# Antibody substitutions against a Caballeronia arvi reductase domain

Target, a reductase C-terminal domain-containing protein: MAGIPRAGDAVFARTSPEDSGATVLHVRGDLLVGVETINRPRNFLLARTAINRGQRLDVDLFGQGAQPLNAALL

Starting antibody Fv: VH: QVQLQQSGPGLVKPSQTLSLTCGISGDSITASLAYWNWLRQSPSRGLEWLGRTIYVNSWRNDYAVSMKSRITINPDTSRNQFSLQLNSVTPEDTAVYYCARTLFFSVGGVIVREEVWGRGTLVTVSS VL: QSVLTQPPSASGTPGQRVTISCSGSSSNIGSFNVNWYQQVPGKPPKLLIYYNNKRASGVSDRFSGSKSGTSASLAISGLQSEDEADYYCEAYDSSLKAWVFGGGTKLTVL

Computed backbone of the complex, before any changes:
Amino acid sequence: MAGIPRAGDAVFARTSPEDSGATVLHVRGDLLVGVETINRPRNFLLARTAINRGQRLDVDLFGQGAQPLNAALL
Amino acid sequence: QVQLQQSGPGLVKPSQTLSLTCGISGDSITASLAYWNWLRQSPSRGLEWLGRTIYVNSWRNDYAVSMKSRITINPDTSRNQFSLQLNSVTPEDTAVYYCARTLFFSVGGVIVREEVWGRGTLVTVSS
Amino acid sequence: QSVLTQPPSASGTPGQRVTISCSGSSSNIGSFNVNWYQQVPGKPPKLLIYYNNKRASGVSDRFSGSKSGTSASLAISGLQSEDEADYYCEAYDSSLKAWVFGGGTKLTVL
Repeated sequence: MAGIPRAGDAVFARTSPEDSGATVLHVRGDLLVGVETINRPRNFLLARTAINRGQRLDVDLFGQGAQPLNAALL
Repeated sequence: QVQLQQSGPGLVKPSQTLSLTCGISGDSITASLAYWNWLRQSPSRGLEWLGRTIYVNSWRNDYAVSMKSRITINPDTSRNQFSLQLNSVTPEDTAVYYCARTLFFSVGGVIVREEVWGRGTLVTVSS
Repeated sequence: QSVLTQPPSASGTPGQRVTISCSGSSSNIGSFNVNWYQQVPGKPPKLLIYYNNKRASGVSDRFSGSKSGTSASLAISGLQSEDEADYYCEAYDSSLKAWVFGGGTKLTVL
């Protein structure tokens, strides 16, 4: 996990049954405030960088079933 | 509440530039979590998303690949409006054009989506 | 041709349940959320469903959405005369880098 999520933050999760991969994003509004991954090291690195830079997430795009995280970062 | 007021000419000649403006009342164009869209609708092509502008520390534009070579969306914070320019129009660009705001916000850990649409502007491309 | 395929028409009688299908591909519905819009003639589209199955504010619980694989469905239960409208599905497409719509379904209430 990277970041400091709080109670009341929204959670977006994406899973892949084929390789048991998962990405869970914690957002406050559209501000990315936390990330948890299983078997998704690129998403973890992208999200950690985005959290440190205060980048925002396209919550319209990412929601359920979004493509790679870098496509949803604003 | 928030309202969108569209303006612009309804008739444009082929090869010219289509220009439309969407004025915003009841909220700021720089409001957090707002996405400012242009769309169009015609009998032959149906509903089409053209592009959007988003304020994220600075303005970011995303355009449909099919439109990318001809489209520009310009936010204007001083007038609280955003515009569409579509270059080199043909009769196939004849449509009702819409501006729309998509807003996302959190309620109890759940993201809620709201939309406001302009009334639409019929633009005819004809000699 | 619309990227997402919907039947051009649907009908039902008051009180019945009707479904409207939306067929896409792995580059759109298979990977991204589905939204549904209602359009009454002469008015702009109105958001009904987002995130596949979440109702927009003020939308009756008679409307529901679902998604399976590369297909989505809008269901309207307890059909009423005011449900007579055009209905459109929408999803993002990664190849086109755009939100794409179905061709629309004209619902007639008999």

The site centers on the target's helix from Val59 to Gln64. Around it lie strand residues Val11 to Ala13 and loop residues Asp30, Arg56 to Asp58, Gly65 to Gln67, and Leu74. Numbering runs sequentially along each chain. All structures and binding effects here come from calculation rather than experiment.

## Heavy-chain S32N

Problem: How does S32N in CDR-H1 affect the starting design?

Solution: Predicted affinity decreases. Ser32 only grazes the target's Arg56, and the mutant has no reliable pose to explain the loss. The starting design remains the current lead.

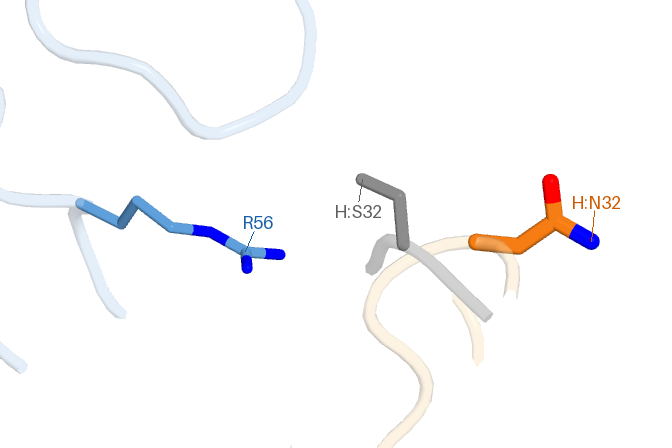
Heavy-chain S32N near Arg56, with the old side chain gray, the new one orange and target residues blue. Only one of the repeated predictions is pictured each time, with dashes for its possible hydrogen bonds; only those that persist from model to model count as bonds in the text.

## Heavy-chain L33A and F104E

Problem: What follows from L33A in CDR-H1 with F104E in CDR-H3?

Solution: The pair is predicted to impair binding. Leu33 rests against the target's Gly29 and Asp30, and Phe104 against Val59 and Asp60. The mutant's pose is uncertain, but alanine offers less packing surface and glutamate may repel Asp60.

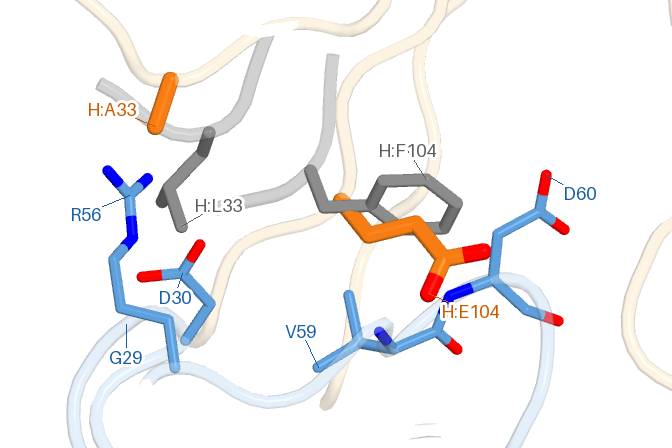
Heavy-chain L33A and F104E near target Gly29, Asp30, Val59 and Asp60.

## Heavy-chain I54F

Problem: What does I54F do in CDR-H2?

Solution: Predicted affinity increases, making this the current lead. Ile54 hardly reaches the target's Leu74, whereas Phe54 packs against it, probably burying more nonpolar surface. Heavy-chain Tyr35 and Arg52 also gain contacts with the target's Asp60, although some backbone hydrogen bonds disappear elsewhere.

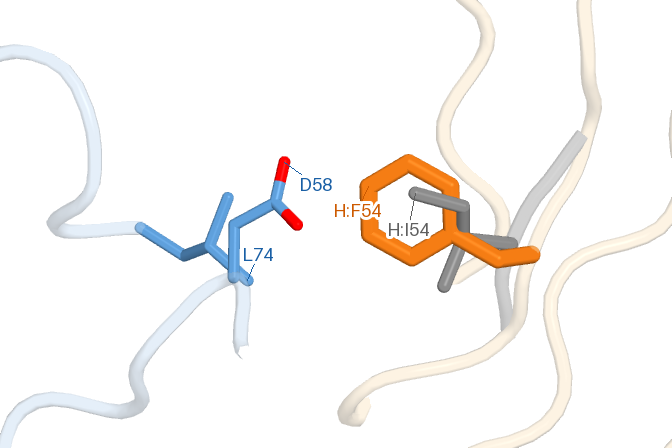
Heavy-chain I54F beside target Asp58 and Leu74.

## Heavy-chain N57S and light-chain F32L

Problem: How does N57S in CDR-H2 fare alongside F32L in CDR-L1?

Solution: The mutant is predicted to bind more tightly, and both substitutions carry forward. Ser57, like asparagine, only brushes the target's Arg56. Leu32 keeps phenylalanine's packing on Gln64 and Ala66 but loses Gly65. These contacts do not explain the gain.

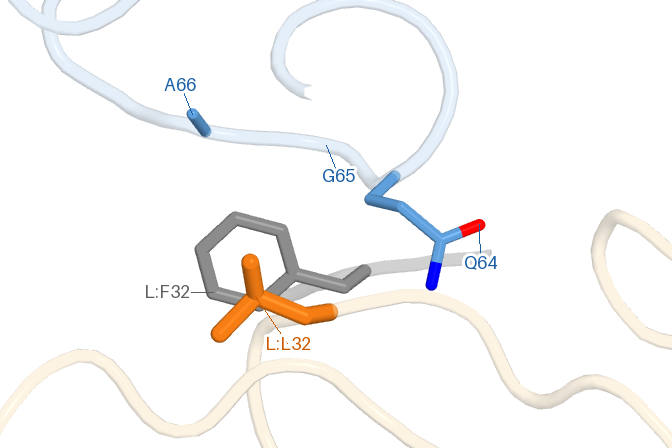
Light-chain F32L beside target Gln64, Gly65 and Ala66.

## Light-chain L32F

Problem: What happens when L32F restores phenylalanine, with heavy-chain Ser57 retained?

Solution: This mutant scores below the current lead. Phe32 regains the target's Gly65, and light-chain Trp99 now touches Gln64, so more contact need not mean a better fit. Leucine stays, perhaps because it suits this loop better than a rigid ring.

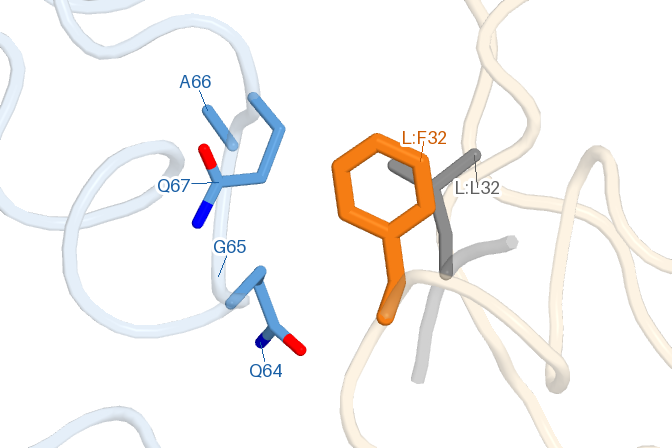
Light-chain L32F beside target Gln64 to Gln67.

## Heavy-chain L33H, Y35R and F54Y, light-chain N33L

Problem: How does the current lead respond to these substitutions across CDR-H1, CDR-H2 and CDR-L1?

Solution: Predicted affinity decreases sharply. Arg35 forms salt bridges with the target's Asp58 and Asp60, but gives up tyrosine's hydrogen bond to the Val59 backbone, and heavy-chain Arg113 loses Asp60. His33 makes no lasting contact, and Tyr54 moves from Leu74 to Leu61. Light-chain Leu33 loses asparagine's hydrogen bonds to Gly63 and Gln64. The new bridges apparently cannot repay these combined losses.

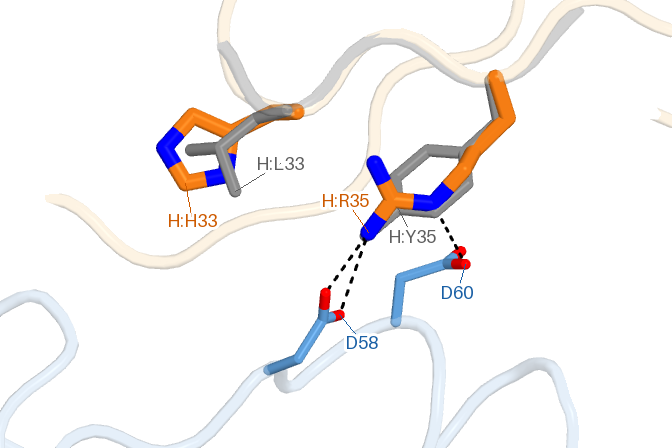
Heavy-chain Y35R and L33H near target Asp58 and Asp60.

## Heavy-chain R113S

Problem: What is the effect of R113S in CDR-H3?

Solution: The mutant is predicted to bind far more weakly and has no dependable pose. Arg113 forms a salt bridge with the target's Asp60. Serine is short and neutral, so losing that charge pair is the likely cause.

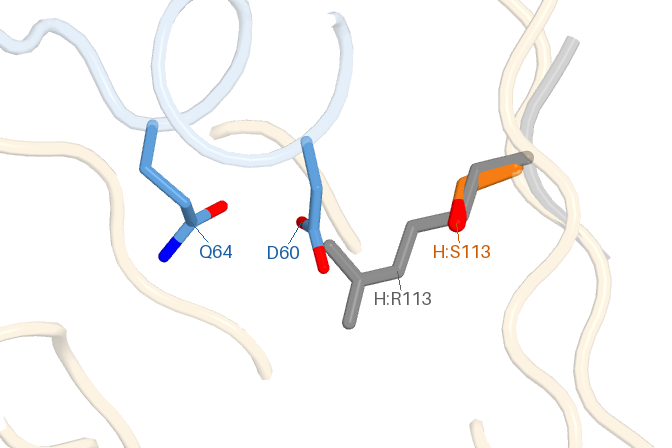
Heavy-chain R113S near target Asp60 and Gln64.

## Heavy-chain V56F, S57R and R113Y, light-chain N33S

Problem: What do these changes to CDR-H2, CDR-H3 and CDR-L1 do together?

Solution: They are predicted to impair binding severely, leaving the pose unresolved. Tyr113 cannot supply arginine's charge, which may be explanation enough. Phe56 may also crowd valine's place among the target's Asp30, Arg56 and Leu74, while Arg57 brings positive charge near Arg56. Light-chain Ser33 may fall short of the Gly63 backbone.

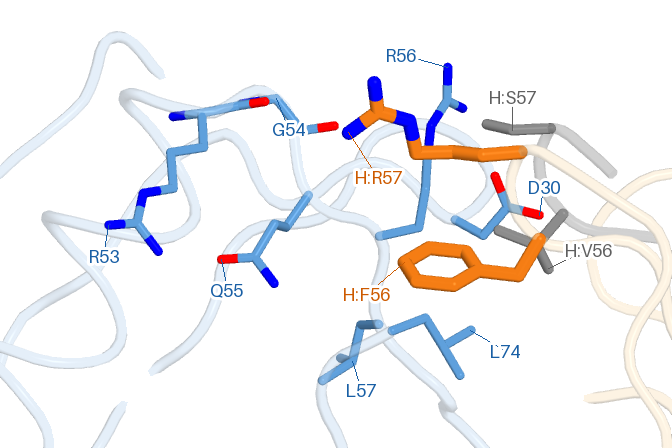
Heavy-chain V56F and S57R near target Asp30, Arg56 and Leu74.

## Heavy-chain F54R

Problem: How does F54R in CDR-H2 compare with the current lead?

Solution: It scores far below. Arg54 trades packing on the target's Leu74 for a salt bridge with Asp58, which heavy-chain Tyr35 now also contacts. Heavy-chain Arg52 already pairs with Asp58, so another positive charge probably adds little while nonpolar packing is lost.

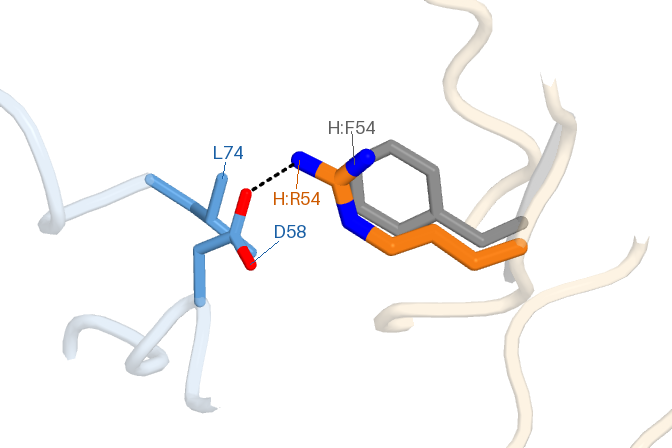
Heavy-chain F54R beside target Asp58 and Leu74.

## Heavy-chain F54I, V56I and F104Q, light-chain L32Y

Problem: What results from combining these CDR-H2, CDR-H3 and CDR-L1 substitutions?

Solution: Predicted affinity decreases steeply, and no trustworthy pose emerges. Ile54 restores a residue that previously fared worse, and Tyr32 returns a ring to the place beside the target's Gln64 and Ala66. Gln104 puts a polar group where phenylalanine meets Val59, and Ile56 adds bulk near Leu74. Their shares cannot be separated.

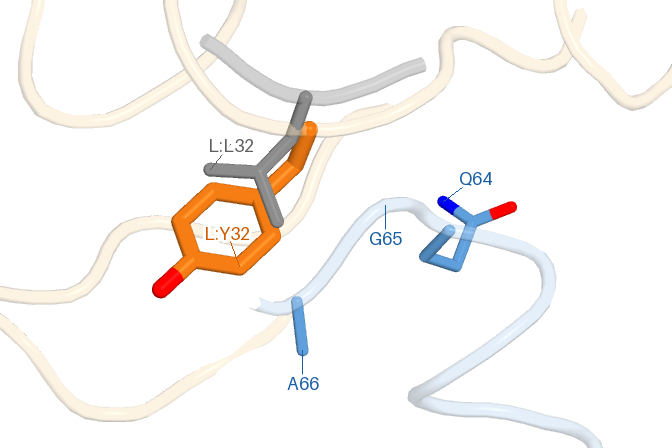
Light-chain L32Y beside target Gln64, Gly65 and Ala66.

## Heavy-chain V110F and E115M

Problem: What do V110F and E115M do in CDR-H3?

Solution: Predicted affinity is essentially unchanged, and neither is kept. Neither position holds a steady target contact before or after, so the added hydrophobicity seems to find no partner. Heavy-chain Arg52 loses its bridge to the target's Asp60, while light-chain Trp99 gains Gln64.

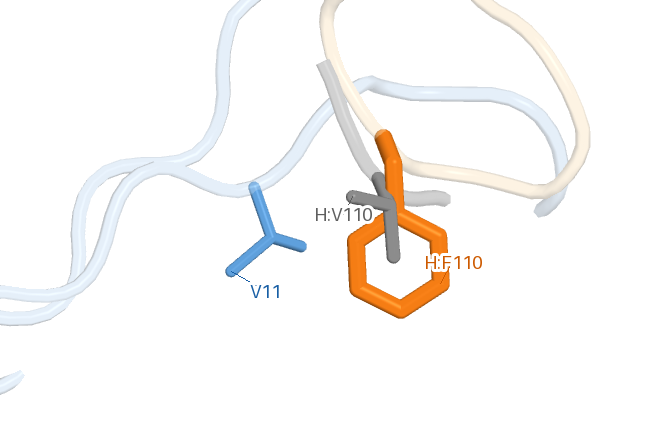
Heavy-chain V110F near target Val11.

## Heavy-chain T102I and light-chain N33K

Problem: How does T102I in CDR-H3 combine with N33K in CDR-L1?

Solution: The mutant is predicted to bind much more weakly, with no clear pose. Thr102 only skims the target's Asp60, whereas light-chain Asn33 hydrogen-bonds to the backbone at Gly63 and Gln64. Long, charged lysine may disrupt that fit, though isoleucine beside Asp60 could also contribute.

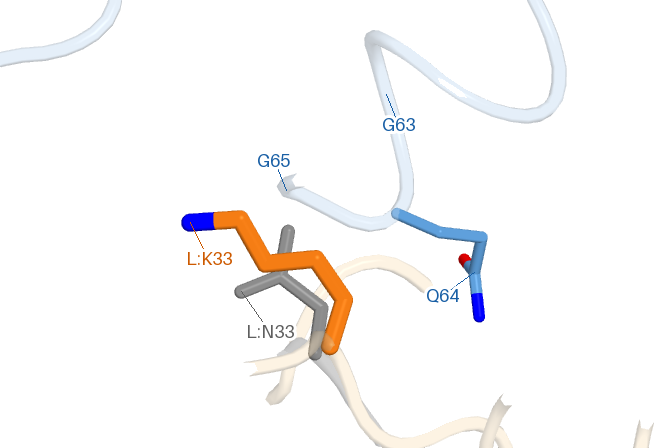
Light-chain N33K beside target Gly63, Gln64 and Gly65.

## Heavy-chain F54Y and light-chain Y51F

Problem: What if F54Y adds a hydroxyl in CDR-H2 while Y51F removes one in CDR-L2?

Solution: A large decrease in affinity is predicted. Tyr54 only grazes the target's Asp58 and Leu74, while Phe51 packs on Gly63 as tyrosine does. The weakened Leu74 contact is the likelier cause, but neither substitution is tested alone.

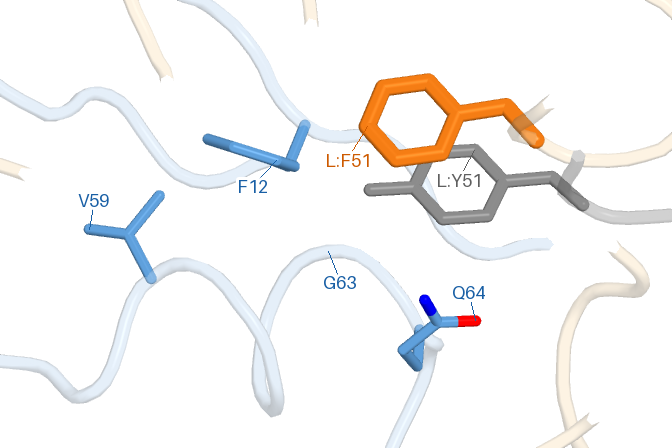
Light-chain Y51F near target Phe12, Val59, Gly63 and Gln64.

## Heavy-chain R52K, R60F and I111V, light-chain A91Y

Problem: How do these changes in CDR-H2, CDR-H3 and CDR-L3 fare?

Solution: The mutant scores far below the current lead and cannot be placed reliably. Arg52 bridges the target's Asp58 and Asp60, which lysine's single amino group may not manage. Phe60 replaces an arginine lying against Leu74, Val111 offers Phe12 less surface, and Tyr91 adds bulk near Gln64. Any could contribute.

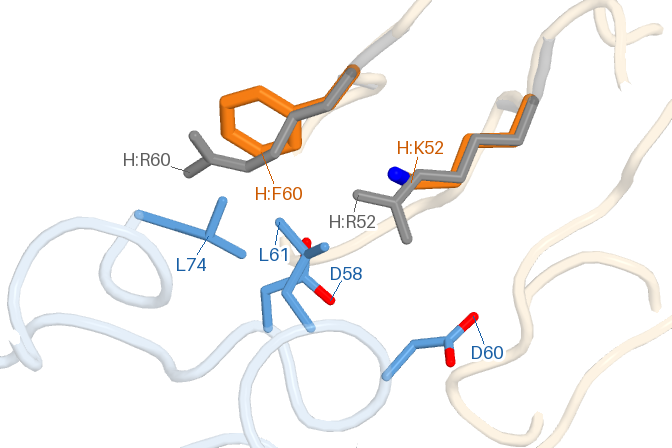
Heavy-chain R52K and R60F near target Asp58, Asp60 and Leu74.

## Heavy-chain L103R, F104L and E115M, light-chain A56P

Problem: What comes of pairing these CDR-H3 substitutions with A56P in CDR-L2?

Solution: Predicted affinity increases greatly, and all carry forward. Leu104 packs on the target's Val59 and Asp60, as phenylalanine does. The other positions make no stable target contact before or after. Heavy-chain Tyr35 gains hydrogen bonds to Asp58 and the Asp60 backbone, and heavy-chain Ser106 packs on Phe12. The loops may settle better, but no single substitution can take the credit.

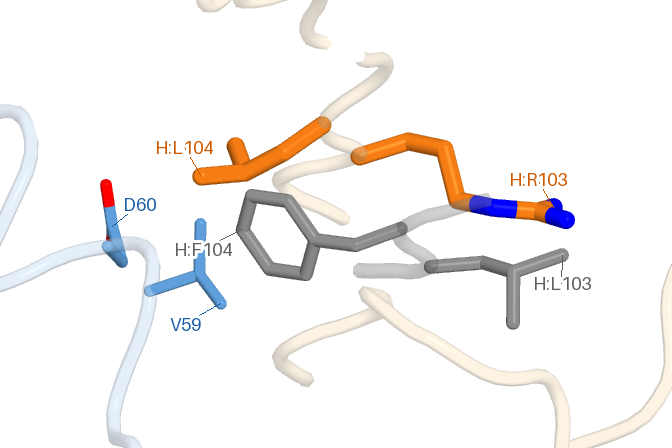
Heavy-chain F104L and L103R near target Val59 and Asp60.

## What this target wants

This last mutant is the best overall, predicted to bind far more tightly than the start, with a confidently modelled interface. It carries heavy-chain I54F, N57S, L103R, F104L and E115M, plus light-chain F32L and A56P.

Final sequence: VH: QVQLQQSGPGLVKPSQTLSLTCGISGDSITASLAYWNWLRQSPSRGLEWLGRTFYVSSWRNDYAVSMKSRITINPDTSRNQFSLQLNSVTPEDTAVYYCARTRLFSVGGVIVREMVWGRGTLVTVSS VL: QSVLTQPPSASGTPGQRVTISCSGSSSNIGSLNVNWYQQVPGKPPKLLIYYNNKRPSGVSDRFSGSKSGTSASLAISGLQSEDEADYYCEAYDSSLKAWVFGGGTKLTVL

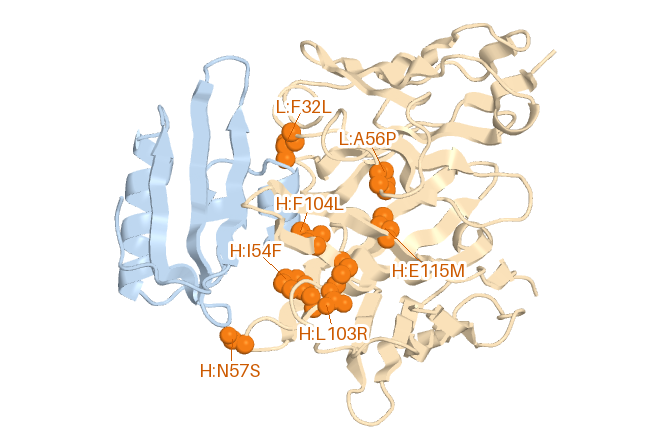
The final complex, with the target pale blue, the binder pale orange and side chains that differ from the start as orange spheres.

The predictions favor heavy-chain Arg113 opposite the target's Asp60 and phenylalanine at heavy-chain 54 against Leu74. They also prefer leucine to phenylalanine at light-chain 32, beside Ala66. Single substitutions support each of these choices.

Evidence elsewhere comes from combined changes and modelled contacts. On the heavy chain, it favors Arg52 and hydrogen-bonding Tyr35 at the target's Asp58, with nonpolar side chains at 33, 56, 104 and 111 covering Val59, Leu74 and Phe12. On the light chain, it favors the compact amide of Asn33 at Gly63 and Gln64.

The predictions argue against removing the charge of heavy-chain Arg113, placing asparagine at heavy-chain 32 or trading Leu74 packing for another salt bridge. More tentatively, they discourage polar residues at heavy-chain 104 and replacing light-chain Asn33.